The binder covered a largely hydrophobic patch on a phospholipase D from Morganellaceae, made up of an exposed β-sheet edge, the adjoining sheet face and flanking helices. All structures and binding effects described here were computed, not measured.

Target sequence: MNNETKIVIGFSPEGSAQKAIINTIRLAKTELRLAAYSFTSPEIVKELVAAKKRGVDVKIVVDEKGNKSKHSLSAMNTVQLAKIPIRTNGRYAIMHDKFIVVDRKTVETGSFNYSASANSRNSENAIVLYNLPEVAEVYLEHWERRWSDGTVPVMNY

Starting 73-residue minibinder: MARRSDDRRELLREAAAALRAQGLARPFPSKDGKRFRLRLPNAKGGEFRFYIDKIERDEDGMLTLTLSPPRRR

Predicted structure:
Amino acid sequence: MNNETKIVIGFSPEGSAQKAIINTIRLAKTELRLAAYSFTSPEIVKELVAAKKRGVDVKIVVDEKGNKSKHSLSAMNTVQLAKIPIRTNGRYAIMHDKFIVVDRKTVETGSFNYSASANSRNSENAIVLYNLPEVAEVYLEHWERRWSDGTVPVMNY
Amino acid sequence: MARRSDDRRELLREAAAALRAQGLARPFPSKDGKRFRLRLPNAKGGEFRFYIDKIERDEDGMLTLTLSPPRRR
């Protein structure tokens, strides 16, 4: 059942890190909160949009400076068009977070920026902590602070 | 060559490195040495302790640590 407490660890470039991340997003039934540094991955954006279409309450906060590339702007525009609330946070030298909290009980974290390079070119790990609501609360409190002082991005195109 | 504890130790070492890199505590042995435990943070600044019941790697290289829930309080 979905009450099992476990930790799953996946790696890049072997492919299991992105698989673990996507499995976590696909588990979402009610709520998903994502904090990121680089946010560019078409594969992960597709899964976030699919979660929104399933009725999941999805919200995203990403670093401001780390998301000025064309690929970042495309990813942010795609989630906005899907009606996913997204903010950028420029309050820090780098908001270097890379985590997802699902249904207030499952946390994905690790070194993996949400990018194609993190899947295929970089040495990465992704850690998923299943059915640990007390751990999830720690991450959600952090997420809320980054969201609260974030701003809605200005799309210049 | 044949010792399964060597394979489990290596898997635990890999898991510990990944956990540590993300600011999580490394696994540590139980008092009787037969199991490993893991401390995880809670929202109030404390920690919960779990037993690691099983650690395994699948053909994709993904590690799974199956945990026993914490004792009831």

In the starting model, Leu63, Leu65 and Leu67 in the binder's third strand formed backbone hydrogen bonds with target Ile9, Ile7 and Thr5, respectively. The binder's first helix lay over target Ile9 and Ile127, and its first two strands met target Leu129, Leu132 and Glu134. Each design was built from, and compared with, the best one so far, termed the working design.

L19V+P41L replaced binder Leu19, a helix residue resting on target Ile127, and Pro41, which grazed target Glu134 and Val135 from the first strand. The change greatly decreased predicted affinity. No reliable binding pose emerged, and the effects of shortening the leucine and removing the proline could not be separated.

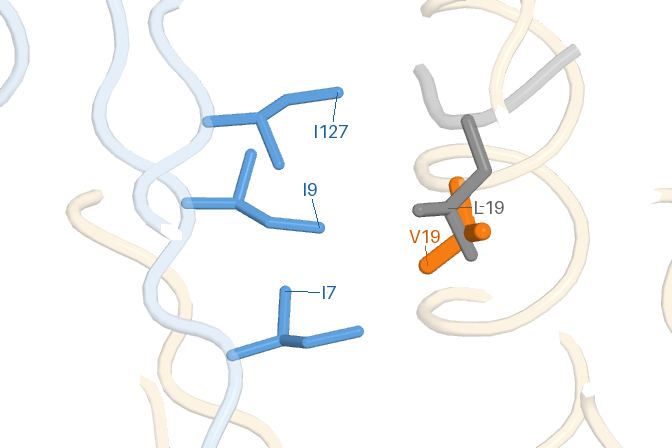
L19V overlaid on the earlier design's pose near target Ile7, Ile9 and Ile127, with the old side chain gray, the new one orange and target residues blue. Dashes in these pictures mark polar contacts in a single prediction; only those that persist from model to model count as bonds in the text.

F50Y added a hydroxyl to binder Phe50, which lay in the second strand against target Thr5 and Leu132. Given this replacement, the binder was expected to bind better, and it became the working design. Tyr50 kept Leu132 but left Thr5, and binder Leu24 lost target Leu129. A polar tip may have suited this edge of the patch, although the contacts did not explain the gain.

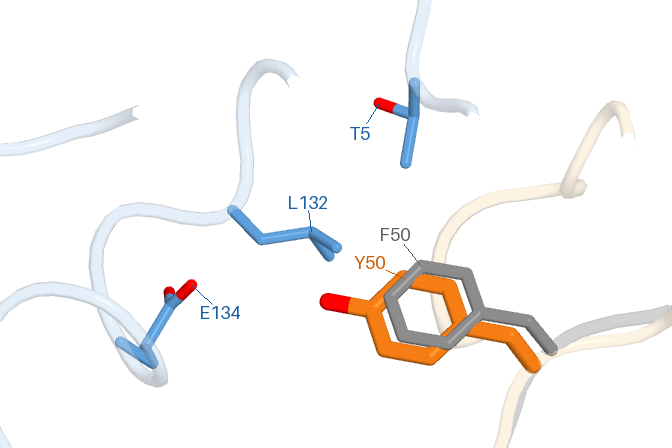
F50Y with target Thr5, Leu132 and Glu134.

L38Y+L63Y altered binder Leu38, which brushed target Ile7, and Leu63, which paired with target Ile9 and leaned on Phe11. With both tyrosines in place, the target was predicted to be engaged far less well than by the working design. No dependable pose was found; either ring may have crowded the paired strands.

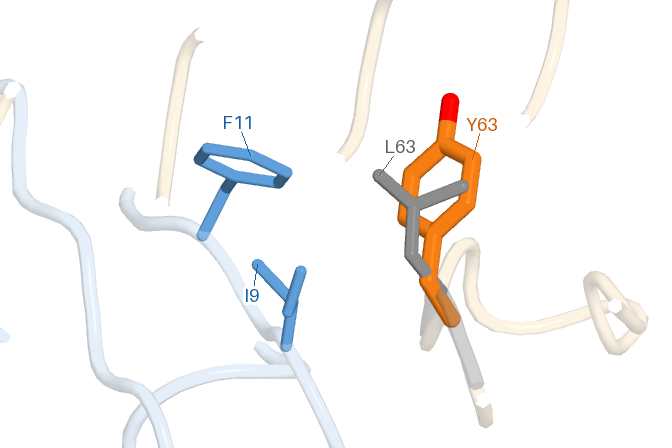
L63Y with target Ile9 and Phe11.

A18V enlarged binder Ala18, a helix residue sitting on target Ile9. In silico, it looked like a downgrade. Val18 additionally reached target Phe11 and Asn125, while binder Leu40 lost target Val135, suggesting that the extra bulk shifted packing elsewhere.

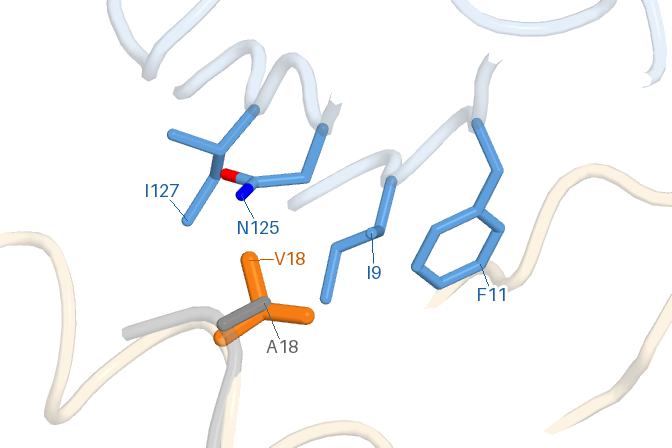
A18V with target Ile9, Phe11, Asn125 and Ile127.

P41V+Y50L replaced binder Pro41, lightly touching target Glu134, Val135 and Val138, and Tyr50, packed against target Leu132. With this pair included, the binder was predicted to fall far short of the working design. Val41 remained marginal, Leu50 only skimmed Leu132, and binder Leu40 lost target Leu129, although new contacts formed elsewhere. Loss of the aromatic ring, the proline or both may have been responsible.

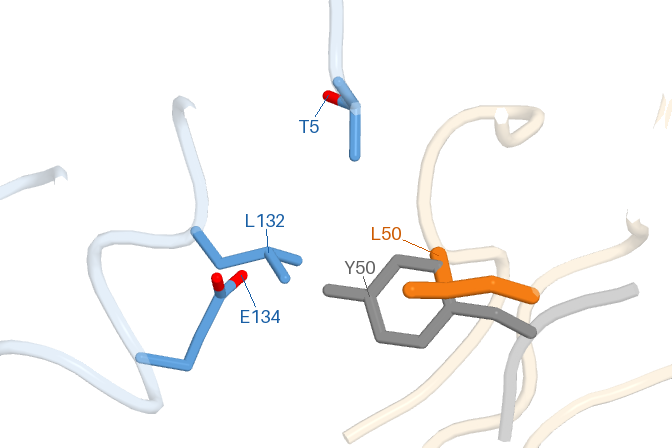
Y50L with target Thr5, Leu132 and Glu134.

E59P changed binder Glu59, a loop residue with no persistent target contact. The replacement left predicted affinity essentially unaltered. Pro59 also stayed clear of the target, and the loop apparently tolerated the stiffer backbone.

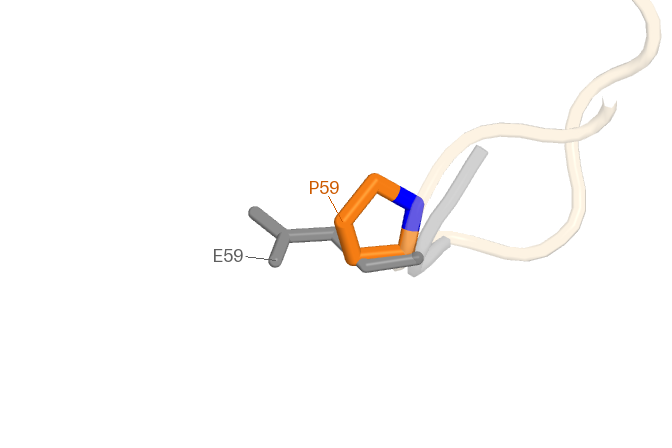
E59P, with no target residue near enough to draw.

L19S+L40K put polar residues in place of binder Leu19, on target Ile127, and Leu40, on target Leu129, Leu132 and Val135. The binder was expected to bind far worse. It had no credible pose, plausibly because a small hydroxyl group and a charged amine were poor partners for these greasy side chains, though neither was tested alone.

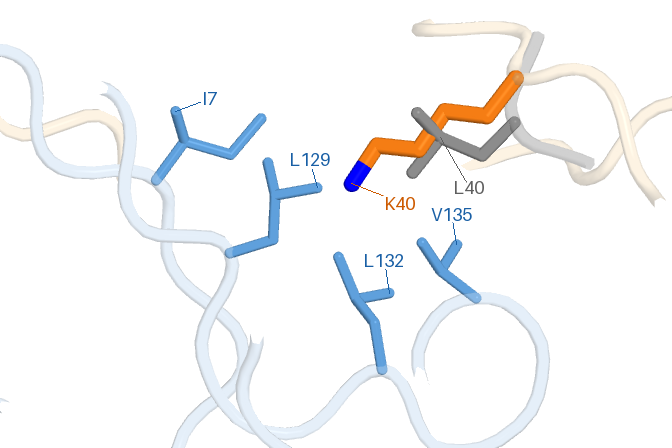
L40K with target Ile7, Leu129, Leu132 and Val135.

N42L replaced binder Asn42, which lay in the first strand against target Glu134. With leucine in place, modelled engagement was weaker than for the working design. Leu42 held no lasting contact; binder Tyr50 regained target Thr5, but binder Glu14 and Leu40 lost target Phe11 and Leu129, respectively. An amide was probably a better neighbor for the glutamate than a hydrocarbon.

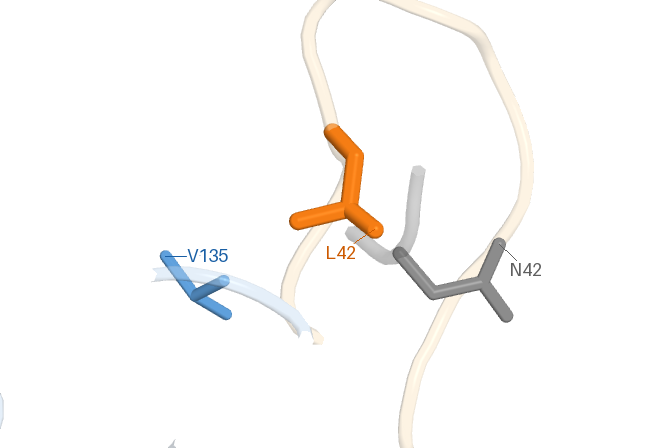
N42L near target Val135, with the old binder overlaid on the new pose.

G61N gave a side chain to binder Gly61, which skirted target Ile9, Phe11 and Ser16 from the third strand. Computationally, it looked like a wash. Asn61 added only a glancing contact with target Glu14, consistent with a roomy peripheral site.

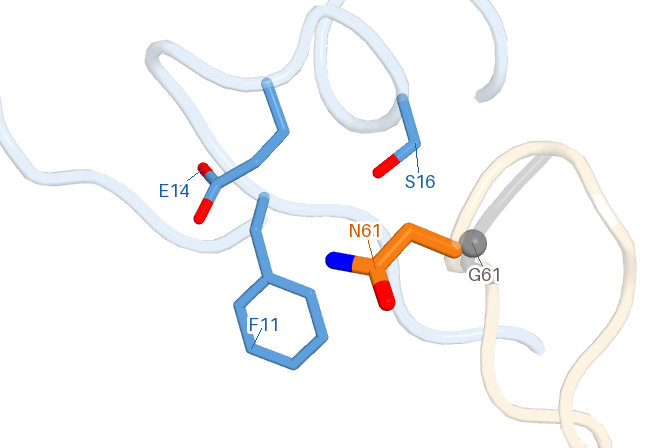
G61N with target Phe11, Glu14 and Ser16.

L40I+M62A altered binder Leu40, on target Leu129, Leu132 and Val135, and Met62, which stretched from the third strand across target Val8, Ser16, Lys19 and Ala20. Carrying both, the binder was predicted to underperform the working design. Ile40 no longer reached Leu129, and Ala62 merely grazed target Val8, Ile9, Gly10 and Ser16, so both positions had given up packing.

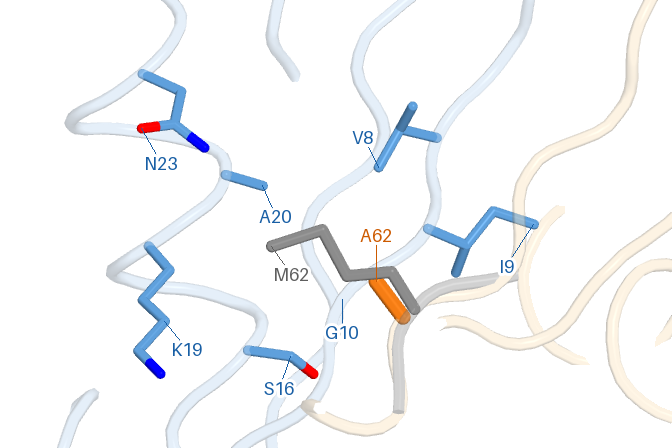
M62A, made alongside L40I, with target Val8, Ile9, Gly10, Ser16, Lys19, Ala20 and Asn23.

M62A alone trimmed the same methionine from target Val8, Ser16, Lys19 and Ala20. This change increased predicted affinity and was carried into the working design. Ala62 again made only light contacts, and binder Thr64 lost target Lys6. The long, flexible methionine may have hindered seating of the strand. The result also implicated L40I in the preceding loss, perhaps because its β-branched shape fitted less well.

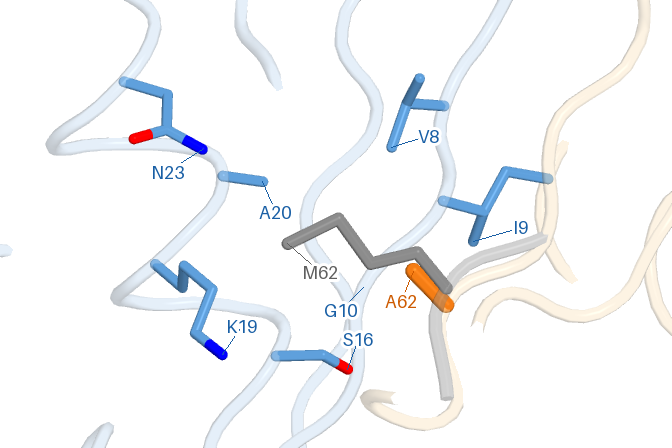
M62A alone, with target Val8, Ile9, Gly10, Ser16, Lys19, Ala20 and Asn23.

A43R introduced a positive charge at binder Ala43, a loop residue against target Glu137. Given arginine, the binder was expected to bind much as before. Arg43 kept that contact without forming a salt bridge, and binder Asp60 picked up target Ser16. Nearby acidic residues were apparently not enough to reward an exposed charge.

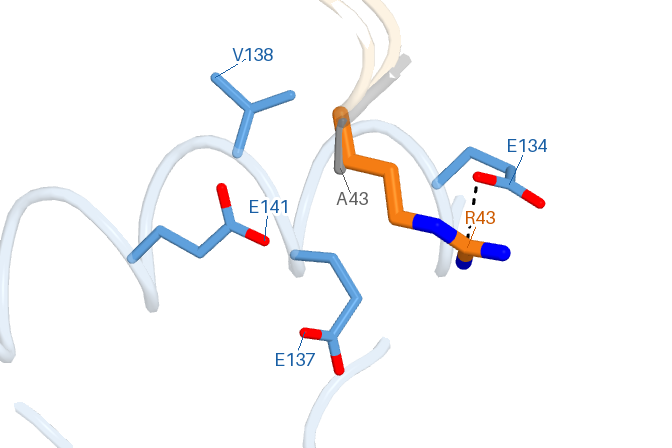
A43R with target Glu134, Glu137, Val138 and Glu141.

P41N replaced binder Pro41, in light contact with target Glu134, Val135 and Val138. With asparagine there, the target was predicted to be held less well. Asn41 brushed only Val135, while binder Leu19 gained target Ile7. Since all three designs lacking this proline fared worse, its ring may have helped shape the backbone beside binder Leu40.

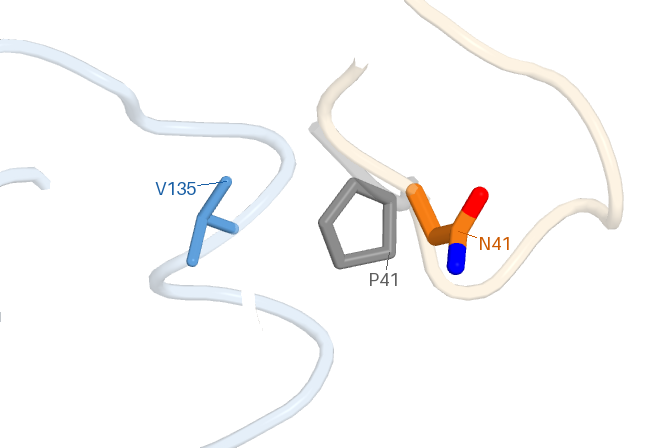
P41N with target Val135.

M1L+N42L changed binder Met1, which had no stable target contact, and Asn42, beside target Glu134. In silico, the pair appeared to weaken binding. Leu1 stayed free of the target, and this time Leu42 did lie against Glu134. Together with the single replacement, this suggested that polarity mattered more than contact alone at position 42.

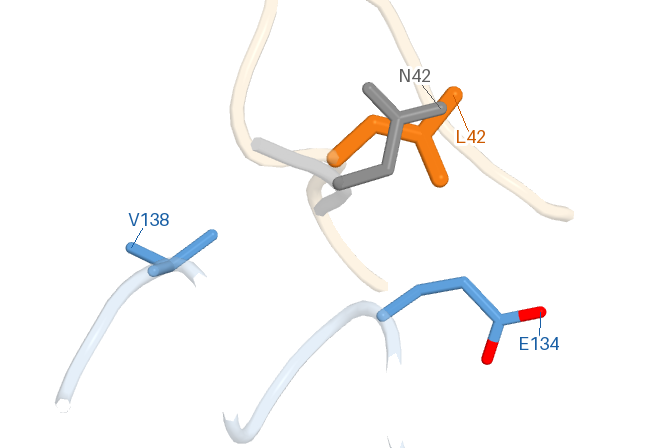
N42L, made alongside M1L, with target Glu134 and Val138.

L19I substituted an isomer for binder Leu19, which rested on target Ile127. With it included, the binder was predicted to trail the working design. Ile19 scarcely reached Ile127, and a new hydrogen bond from binder Gln22 to the backbone of target Gly110 did not compensate. Leucine's shape, beyond its hydrophobicity, seemed to matter.

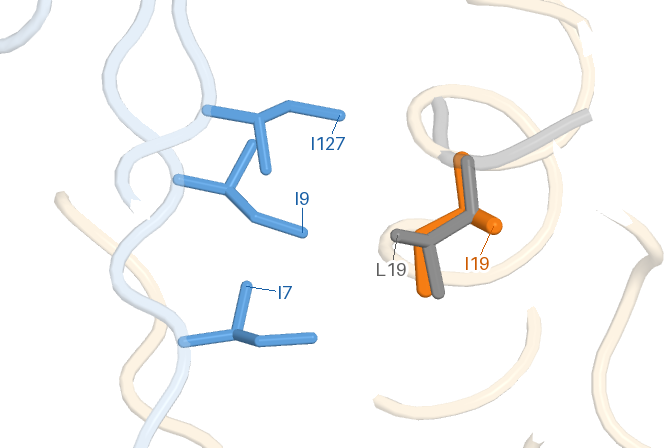
L19I with target Ile7, Ile9 and Ile127.

S68T added a methyl group to binder Ser68, a third-strand residue with no regular target contact. Predicted affinity was about the same. Thr68 likewise remained outside the interface, which probably accounted for the tolerance.

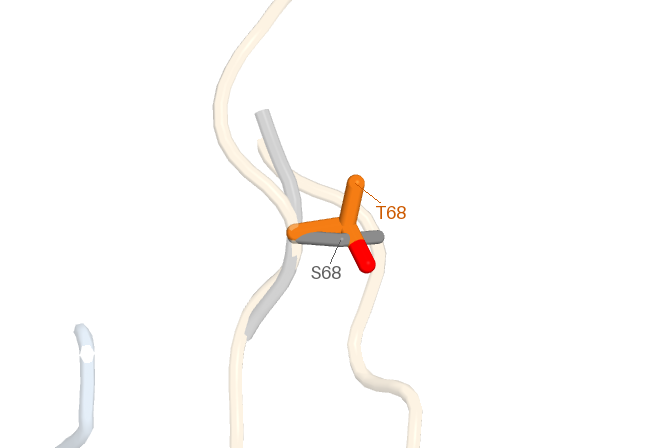
S68T, with no target residue near enough to draw.

E10A+F48I replaced binder Glu10, a helix residue away from the interface, and Phe48, which met target Glu134 from the second strand. Given both, the binder was expected to bind better, and it became the working design. Ala10 made no steady contact, Ile48 retained Glu134, and binder Asp60 gained target Ser16. Alanine favors helices and isoleucine favors strands, so either could have steadied the fold; their contributions were not separated.

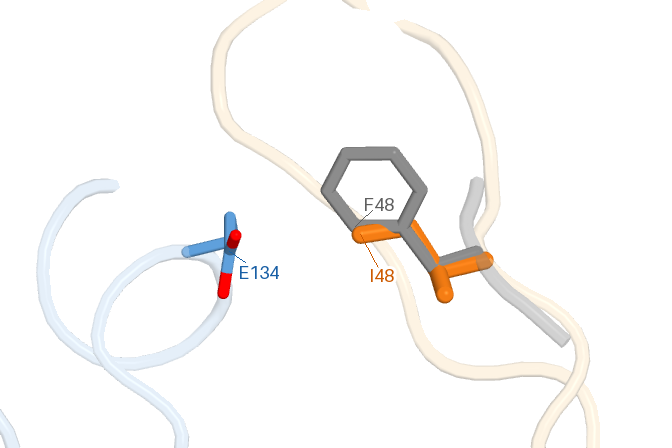
F48I with target Glu134.

A18V was revisited in this background, where binder Ala18 still sat on target Ile9. With valine in place, modelled engagement roughly matched that of the working design, which was retained. Val18 spread onto target Phe11, Asn125 and Ile127, and binder Thr66 gained target Glu4, but binder Glu14 and Leu19 lost Phe11 and Ile127, respectively. Valine seemed to take over its neighbors' contacts, and it helped in neither background.

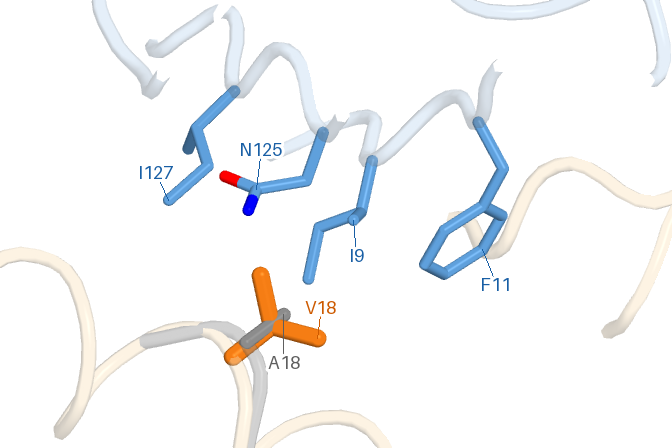
A18V in the later background, with target Ile9, Phe11, Asn125 and Ile127.

A15I enlarged binder Ala15, a helix residue just touching target Ile9. By computation, it looked like a step down. Ile15 pressed against Ile9 and binder Gln22 hydrogen-bonded to target Thr109, but binder Leu19 came off target Ile127. The bulkier side chain may have displaced the helix.

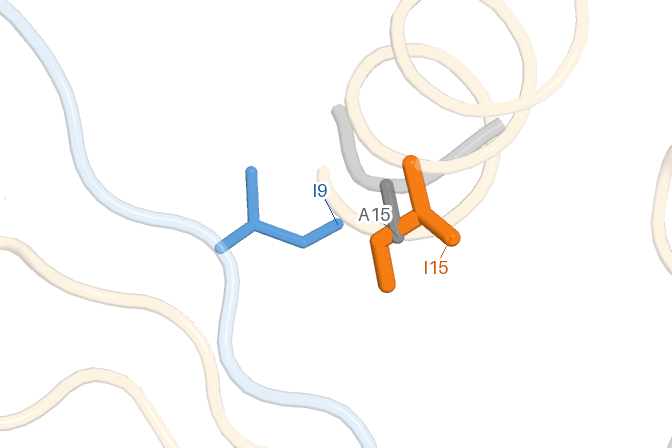
A15I with target Ile9.

The best design overall carried E10A+F48I+F50Y+M62A. It had a confidently modelled interface and was predicted to bind far better than the starting minibinder.

Final sequence: MARRSDDRRALLREAAAALRAQGLARPFPSKDGKRFRLRLPNAKGGEIRYYIDKIERDEDGALTLTLSPPRRR

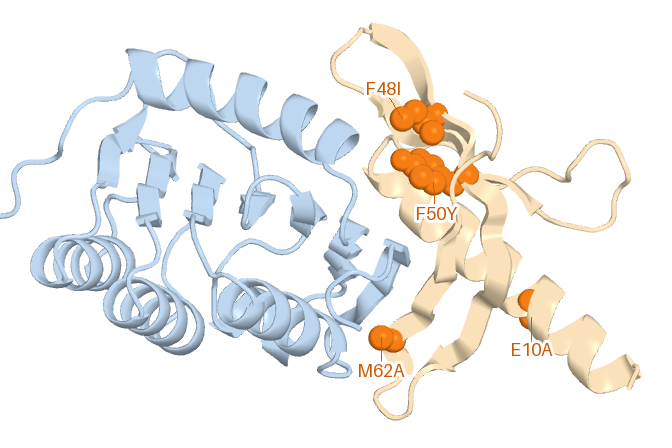
The final complex, with the target pale blue, the binder pale orange and side chains differing from the start shown as orange spheres.

The predictions favored a binder that paired with the target's Thr5–Ile9 strand through the backbone of positions 63, 65 and 67, and that covered the adjoining hydrophobic surface with leucines: binder Leu19 on target Ile127, and binder Leu40 on target Leu129, Leu132 and Val135. Around this core, they favored small side chains at binder positions 15, 18 and 62, proline at 41, polar asparagine at 42 beside target Glu134, and tyrosine at 50 against target Leu132. Alanine at 10 and isoleucine at 48 were supported only as a pair, and the replacements tried at 43, 59, 61 and 68 made little difference. The predictions argued against β-branched or polar substitutes for Leu19 and Leu40, paired tyrosines at 38 and 63, and enlarging helix side chains merely to add contacts.